Q: The target is the putative transcriptional regulator uxt from Pulicidae.

Target sequence: MASETKEKVAACEIYINDVLRESLKAIEECLMKVNQEITEYIELKHSLEHIQNEPNGPFKSQMDIGCGFHIQTKVEDVSKVLINIGLDIYLEFTIPEALKFLDNRIKKLTEHTTKLRDKSAKTKAHIKLLLVYIGQMEKF

Starting minibinder sequence: NFIKELFKNAGNFEVIIYSVAELEKIAEDMLENDDDLSEAERKALREILEEIKEALKEYIEKAKKQ

Here is the predicted structure of the unmutated complex.
């Protein structure tokens, strides 16, 4: 009886620590990276909105976009931008096209964070359930 | 299913069935009485409860075939 209970407690503790807590850490790390990417896309979107609405025109507003992404214009088309769409593939967009692309990308990444948050909550609920289970076994 | 992983080293289906039934009752009690669960965690625990019930059915069927 006491030996069997200790084996069940040890099995639960191993599962909590080696599987569930490790999974939770991985989910939280992924959430942090996805949220950072969303933030960067939102900042780019706002910068492009400023260019679109700037009284001086798109060319001057291009010079005010300073950050970690690459904006290039061609001599003949000052209203175009290059965006990394993944796998280091850059496509040239007009500003309205870029805004539409960014809206879709932000939406998909946001949906991904929702799924990751649900998965995180499930992992936390598993941990809480097993901690209650262990707690009951150790009382008796 | 986490039940399968948790009990992968157990050799007796009847012992597993008892333990899984205990988990079911704990999950039901937590849903009713535990104030520390967020709404997302409560939703997840309801899903976990359904997984526990499904696993219990599976272990009972395996025990009948022995």
């Amino acid at each position: 009886m006491a030996s069997e209970t200790k084996e069940k407690v040890a099995a639960c503790e191993i599962y909590i620590n080696d599987v569930l807590r490790e999974s939770l850490k991985a989910i939280e790390e992924c959430l942090m990276k996805v949220n950072q990417e969303i933030t960067e896309y939102i900042e780019l979107k706002h910068s492009l909105e400023h260019i679109q609405n700037e009284p001086n025109g798109p060319f001057k507003s291009q010079m005010d976009i300073g950050c970690g992404f690459h904006i290039q214009t061609k001599v003949e088309d000052v209203s175009k931008v290059l965006i990394n769409i993944g796998l280091d593939i850059y496509l040239e967009f007009t500003i309205p096209e870029a805004l539409k692309f960014l809206d879709n990308r932000i939406k998909k990444l946001t949906e991904h964070t929702t799924k990751l948050r649900d998965k995180s909550a499930k992992t936390k609920a598993h941990i809480k359930l097993l901690l209650v289970y262990i707690g009951q076994m150790e009382k008796f | 299913n986490f039940i399968k992983e948790l009990f992968k080293n157990a050799g007796n289906f009847e012992v597993i069935i008892y333990s899984v039934a205990e988990l079911e009752k704990i999950a039901e009690d937590m849903l009713e009485n535990d104030d520390d669960l967020s709404e997302a965690e409560r939703k997840a625990l309801r899903e976990i409860l359904e997984e526990i019930k499904e696993a219990l059915k599976e272990y009972i069927e395996k025990a009948k075939k022995q």

A: All the structures and binding outcomes discussed here are computed predictions, not measurements.

Q: The first round makes the binder edits p.Phe2Glu, p.Leu6Ile and p.Leu37Met. Phe2 rests on target Tyr15 and His126, Leu6 on target Cys12 and Tyr15, and loop residue Leu37 grazes target Lys128. What happens?

A: The variant scores far below the start. Glu2 hydrogen-bonds to His126 but leaves Tyr15, Ile6 trades Cys12 for target Leu130, and Met37 settles against Lys128, whose salt bridge moves from binder Glu41 to Asp34. Lost aromatic packing may contribute, though the edits cannot be separated. The start remains the best design so far, and each round builds on that best.

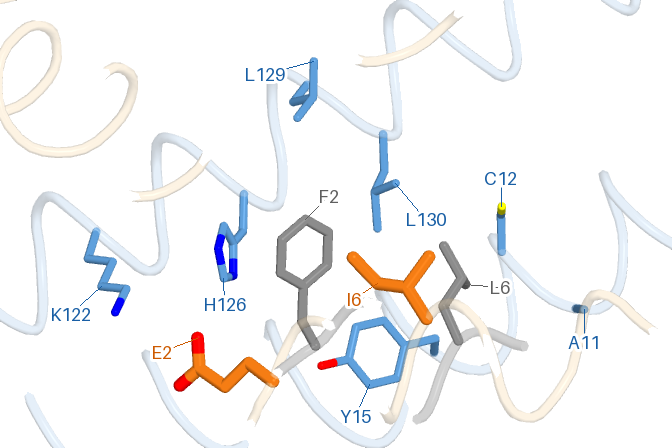
Edits p.Leu6Ile and p.Phe2Glu near target Cys12, Tyr15 and His126, with old side chains gray, new ones orange and target residues blue. The close-ups each come from a single predicted structure, whose polar contacts are dashed; some don't hold up in repeat predictions, and the text doesn't count them.

Q: What about p.Glu5Lys, p.Glu41Ala and p.Glu51Ile? In helix 1, Glu5 touches target Tyr15. In helix 3, Glu41 meets target Ala121 and Lys124 and forms a salt bridge with Lys128, while Glu51 pairs with target Lys122.

A: They are predicted to impair binding severely and are dropped. No reliable pose emerges, but removing three acids plausibly suits this lysine-rich surface poorly.

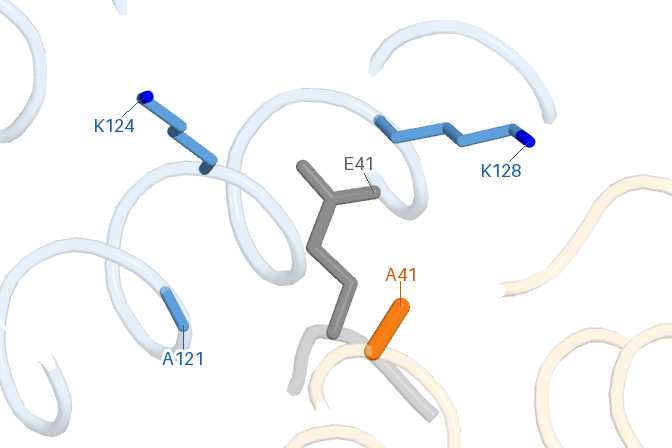
Edit p.Glu41Ala beside target Ala121, Lys124 and Lys128.

Q: Next come p.Phe2Tyr, p.Ser19Asp and p.Glu51Asp. Ser19, in helix 2, hydrogen-bonds to target Lys8, while Phe2 meets target Tyr15 and His126, and Glu51 target Lys122.

A: This scores far below the best design so far and is discarded. Asp51 keeps the salt bridge and Asp19 touches target Tyr133, but Tyr2 finds no stable partner and binder Leu6 leaves target Cys12 and Tyr15. Helix 1 seems to lose its hold.

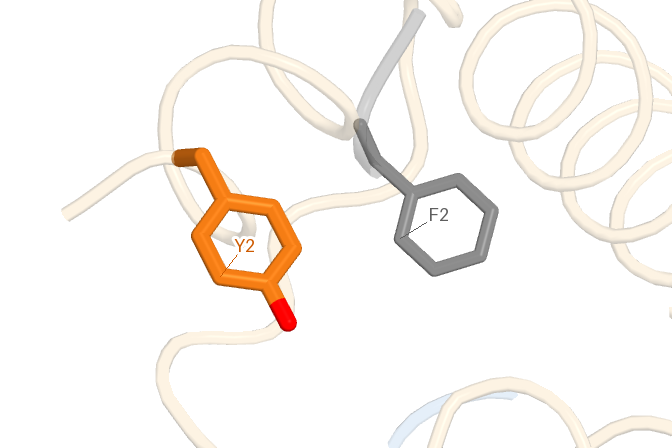
Edit p.Phe2Tyr, with the old binder laid onto the new pose.

Q: And p.Glu41Gln, p.Leu45Phe and p.Ile48Gln, all in helix 3? Glu41 pairs with target Lys128, Leu45 brushes target Ala125, and Ile48 lies against target Lys122, Ala125 and His126.

A: Predicted binding is greatly impaired, so none is kept. The binder cannot be placed with confidence, perhaps because it loses both a charge and a hydrophobic contact.

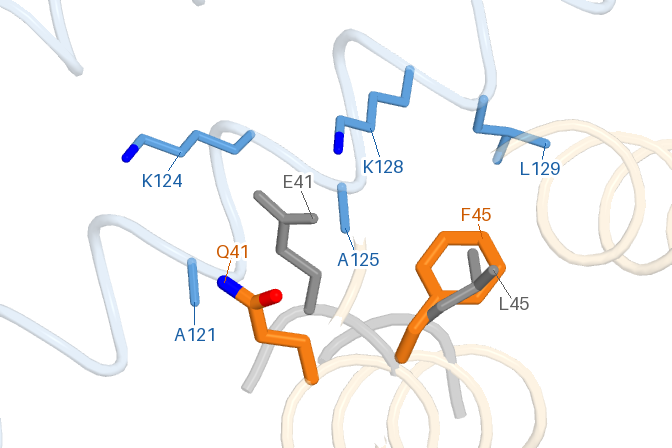
Edits p.Glu41Gln and p.Leu45Phe laid onto the earlier pose, near target Ala125 and Lys128.

Q: How do p.Phe2Tyr, p.Glu5Pro and p.Leu45Phe fare? Phe2 and Glu5 share target Tyr15, and Leu45 only just reaches target Ala125.

A: They score far below the start and are set aside. The pose shifts: Phe45 meets target Ala125, Lys128 and Leu129, while Tyr2 and Pro5 make no lasting contact. Proline may disturb helix 1, and the larger ring at 45 may tilt the binder.

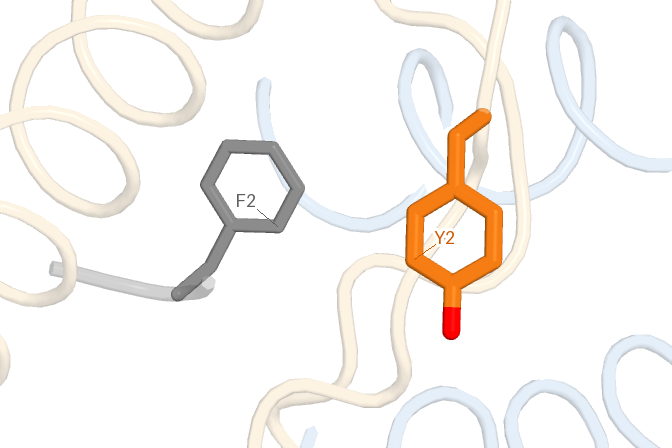
Edit p.Phe2Tyr, with the earlier binder superimposed on the new pose.

Q: Suppose the edits are p.Phe2Glu, p.Glu5Val and p.Glu41Gln, changing those two partners of target Tyr15 and the acid facing target Lys128?

A: A large impairment of binding is predicted, and the start stays. With no dependable pose, I can only infer that losing the ring, the salt bridge or both is costly.

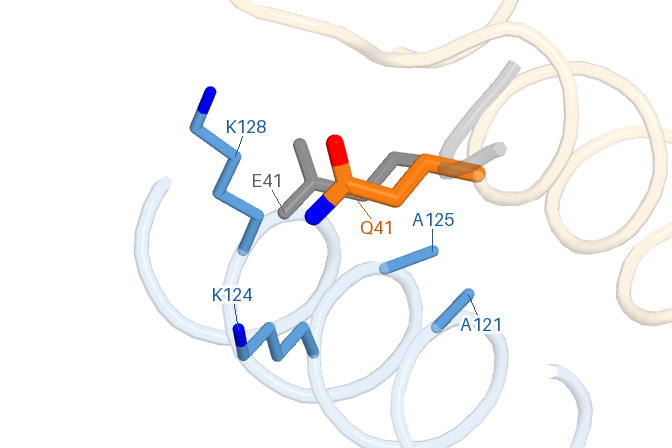
Edit p.Glu41Gln near target Ala121, Lys124 and Lys128.

Q: This round combines p.Leu6Met, p.Ile26Asn and p.Leu45Trp. Leu6 touches target Cys12 and Tyr15, Ile26 in helix 2 covers target Leu129, Val132, Tyr133 and Gln136, and Leu45 skims target Ala125.

A: It scores far below the best design so far and is not retained. In a shifted pose, Met6 meets target Leu130 and Tyr133, Trp45 lies on target Ala125, Lys128 and Leu129, and Asn26 hardly reaches the target. Bulk at 45 may again displace the binder.

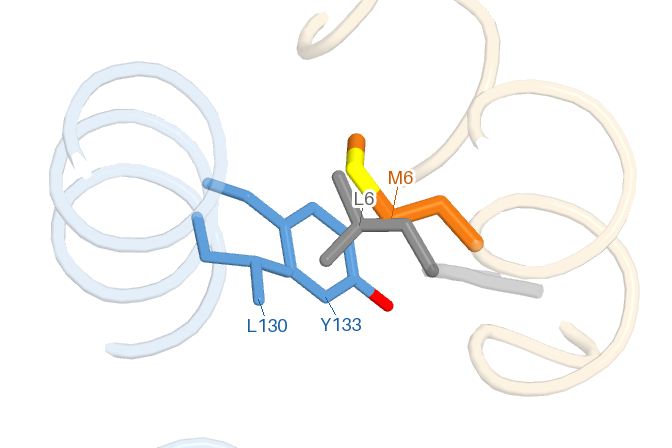
Edit p.Leu6Met near target Leu130 and Tyr133, with the old binder laid onto the new pose.

Q: What does p.Ile48Asn do alone, where Ile48 sits against target Lys122, Ala125 and His126?

A: It is predicted to impair binding sharply and is rejected. There is no trustworthy pose, but a small polar amide is probably a poor substitute for isoleucine's nonpolar surface.

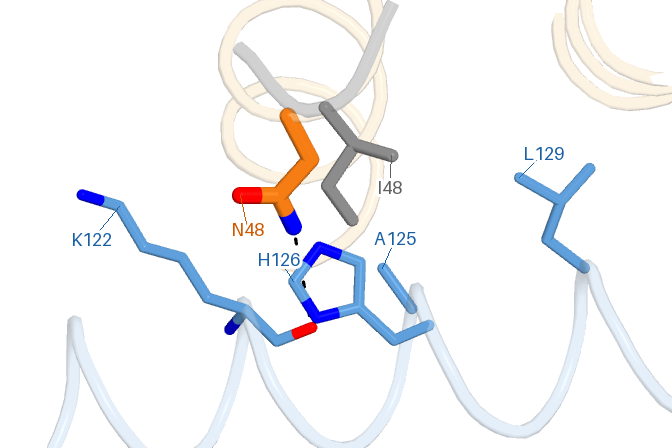
Edit p.Ile48Asn among target Lys122, Ala125 and His126.

Q: And p.Leu6Glu alone, replacing the leucine on target Cys12 and Tyr15?

A: That scores far below the start, so leucine stays. The binder's placement is uncertain; burying a charge against these residues would likely be costly.

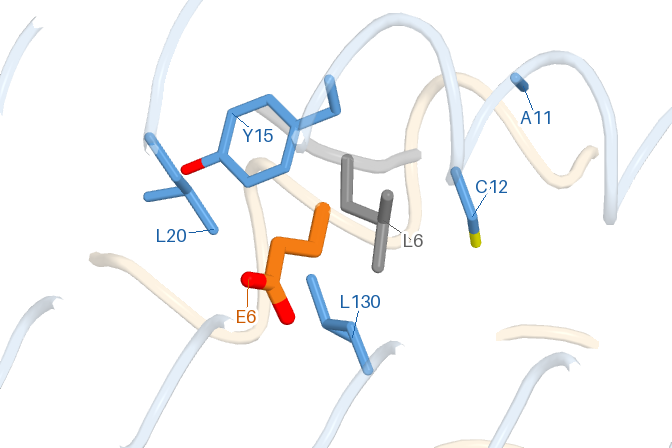
Edit p.Leu6Glu near target Ala11, Cys12 and Tyr15.

Q: In the binder's loop, Asp36 makes a backbone hydrogen bond to target Lys128. What follows from p.Asp36Lys?

A: It scores about level with the best design so far and is not adopted. Lys36 only grazes Lys128, suggesting that neither the hydrogen bond nor this acid matters much.

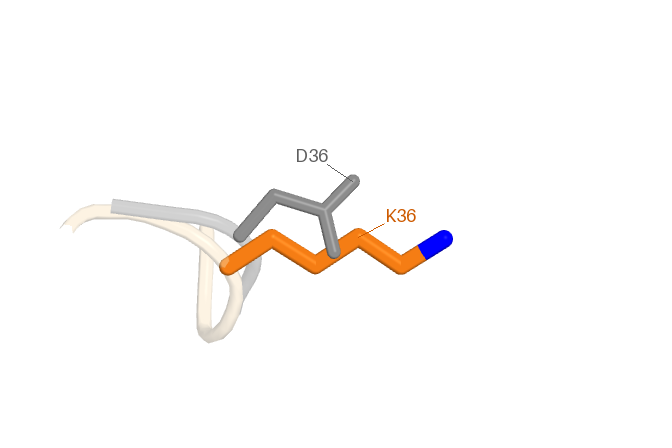
Edit p.Asp36Lys in close-up.

Q: Consider p.Ala44Glu, p.Leu45Thr and p.Ile48Leu in helix 3. Ala44 touches target Lys122, Leu45 brushes target Ala125, and Ile48 meets both, plus target His126.

A: Together they are predicted to impair binding greatly and are dropped. No clear pose results. Crowding at 44, threonine's weaker helix preference or the altered shape at 48 could each contribute.

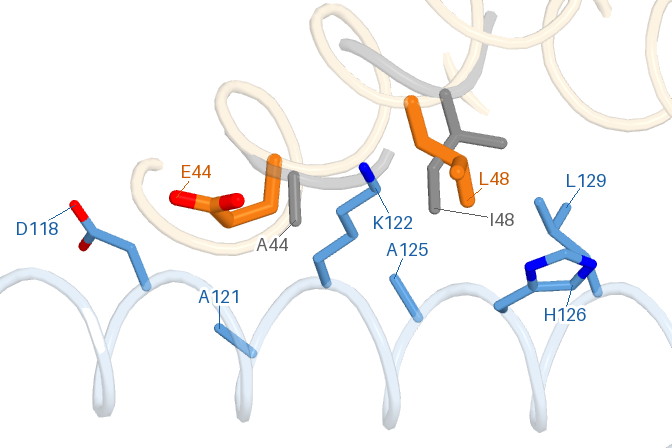
Edits p.Ile48Leu and p.Ala44Glu near target Lys122, Ala125 and His126.

Q: What of p.Leu23Tyr, p.Ala27Met and p.Ala40Trp? In helix 2, Leu23 rests on target Leu129 and Tyr133, and Ala27 grazes Leu129. Ala40, in helix 3, lightly touches target Ala121.

A: The trio scores far below the start and goes no further. All three add bulk, so the interface may be overfilled, but there is no reliable pose to confirm it.

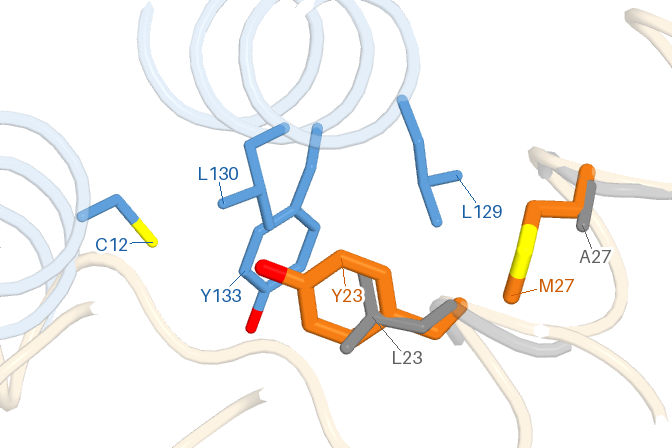
Edits p.Leu23Tyr and p.Ala27Met laid onto the earlier pose, near target Leu129 and Tyr133.

Q: Then p.Glu51Arg reverses the charge that pairs with target Lys122. With what result?

A: Predicted binding is essentially unchanged, and Glu51 stays. Arg51 has no consistent partner, and binder Ile48 loses contact with Lys122. The salt bridge appears dispensable.

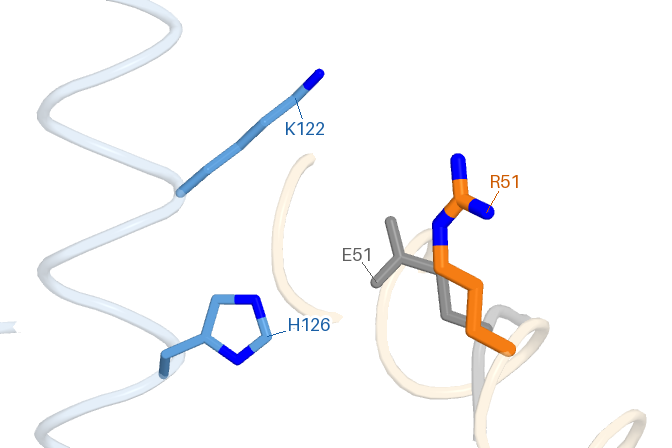
Edit p.Glu51Arg beside target Lys122 and His126.

Q: How about p.Leu6Trp, p.Glu41Pro and p.Ile52Val? Leu6 lies on target Cys12 and Tyr15, Glu41 pairs with target Lys128, and Ile52 in helix 3 skims target Leu129.

A: These score far below the best design so far and are discarded. The pose is unresolved. Tryptophan may be too large at 6, and proline may distort helix 3.

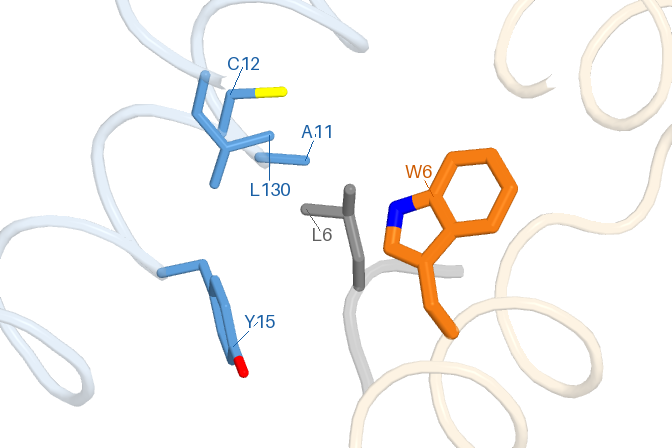
Edit p.Leu6Trp laid onto the earlier pose, near target Cys12, Tyr15 and Leu130.

Q: What happens with just p.Ala44Leu, where alanine meets target Lys122?

A: Binding is predicted to be heavily impaired, so the edit is not kept. No convincing pose is found; the helices probably approach too closely here to admit leucine.

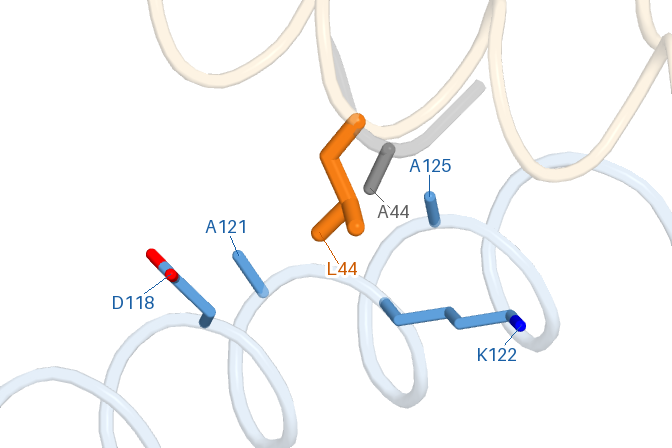
Edit p.Ala44Leu laid onto the earlier pose, near target Asp118, Ala121 and Lys122.

Q: Next are p.Leu23Ser, p.Ile26Arg and p.Glu47Phe. Leu23 and Ile26 share target Leu129 and Tyr133, while Glu47 in helix 3 brushes target Lys122.

A: The variant scores far below the start and is dropped. Its placement is unreliable, but serine and arginine plausibly cover that hydrophobic patch poorly.

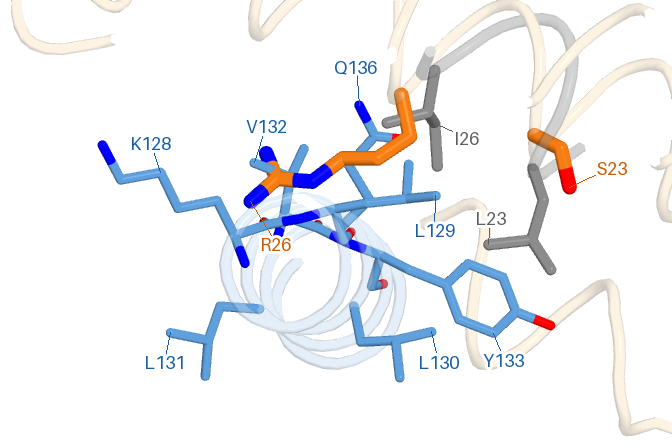
Edits p.Ile26Arg and p.Leu23Ser laid onto the earlier pose, near target Leu129, Val132 and Tyr133.

Q: And p.Phe2Trp alone, where Phe2 rests on target Tyr15 and His126?

A: It is predicted to improve binding and gives a new best design so far. Trp2 keeps the same partners, so contacts alone do not explain the gain. Its broader ring may cover them more fully.

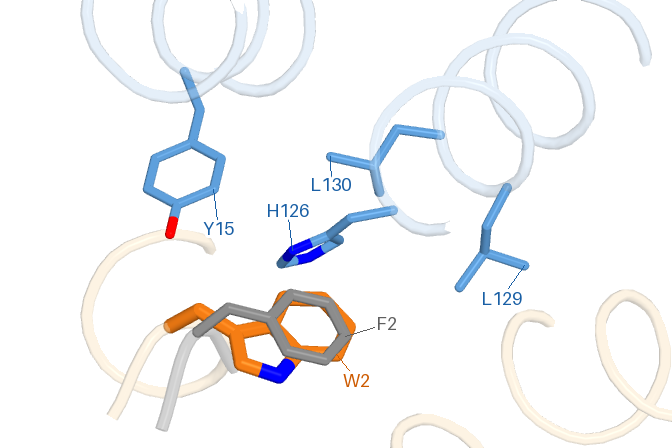
Edit p.Phe2Trp beside target Tyr15 and His126.

Q: With Trp2 in place, what do p.Glu22His, p.Ile26Thr and p.Ala44Gly do? Glu22 in helix 2 touches target Tyr133, Ile26 covers target Leu129, Val132, Tyr133 and Gln136, and Ala44 meets target Lys122.

A: They score above the best design so far and are carried forward. His22 stays on Tyr133, Thr26 stays on Leu129, Val132 and Tyr133, and both hydrogen-bond to Gln136. Gly44 only grazes Lys122. Elsewhere, binder Ser19 gains a backbone hydrogen bond to target Tyr133, binder Ala27 settles on target Leu129, and binder Lys43 pairs with target Asp118, while binder Glu5 leaves target Tyr15. Adding hydrogen bonds while keeping the packing may explain the gain, but no single edit can be credited.

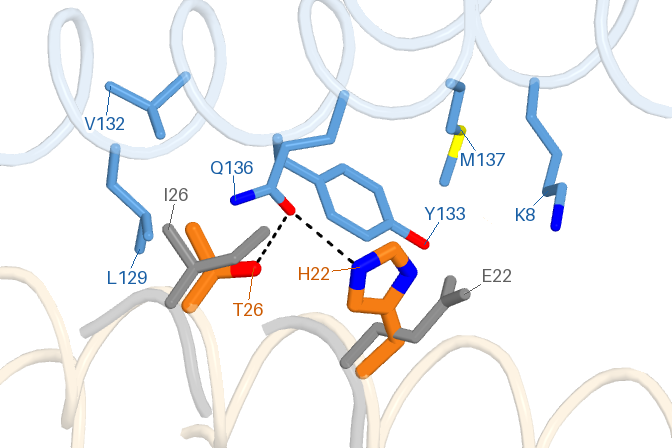
Edits p.Ile26Thr and p.Glu22His near target Leu129, Tyr133 and Gln136.

Q: Which design is best overall?

A: The one carrying p.Phe2Trp, p.Glu22His, p.Ile26Thr and p.Ala44Gly. It scores above the start, and its interface is predicted with confidence.

Final sequence: NWIKELFKNAGNFEVIIYSVAHLEKTAEDMLENDDDLSEAERKGLREILEEIKEALKEYIEKAKKQ

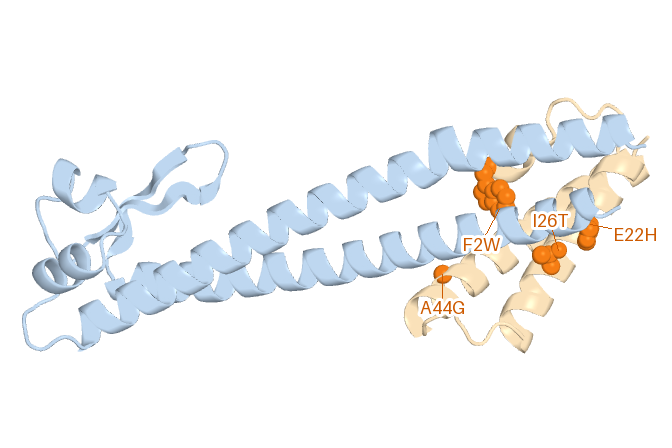
The final complex, with the target pale blue, the binder pale orange and side chains that differ from the start as orange spheres.

Q: So what does this target want from a binder?

A: The predictions favor hydrophobic anchors at three binder positions, each supported by a single edit: tryptophan at 2 against target Tyr15 and His126, leucine at 6 by target Ala11 and Cys12, and isoleucine at 48 on target Lys122, Ala125 and His126. They also favor a tiny residue, alanine or glycine, at 44.

With less direct support, they favor binder Leu23, Thr26, Ala27 and Met30 over the patch around target Leu129, with His22 and Thr26 hydrogen-bonding to target Gln136. Binder acids pair with target Lys122 and Lys128, though reversing the charge at 36 or 51 alone changes little.

They argue against a charge at 6, a polar amide at 48 and bulk at 44. Large rings at 45, prolines in the helices and removing several acids at once also look unfavorable, although that evidence comes only from combined edits.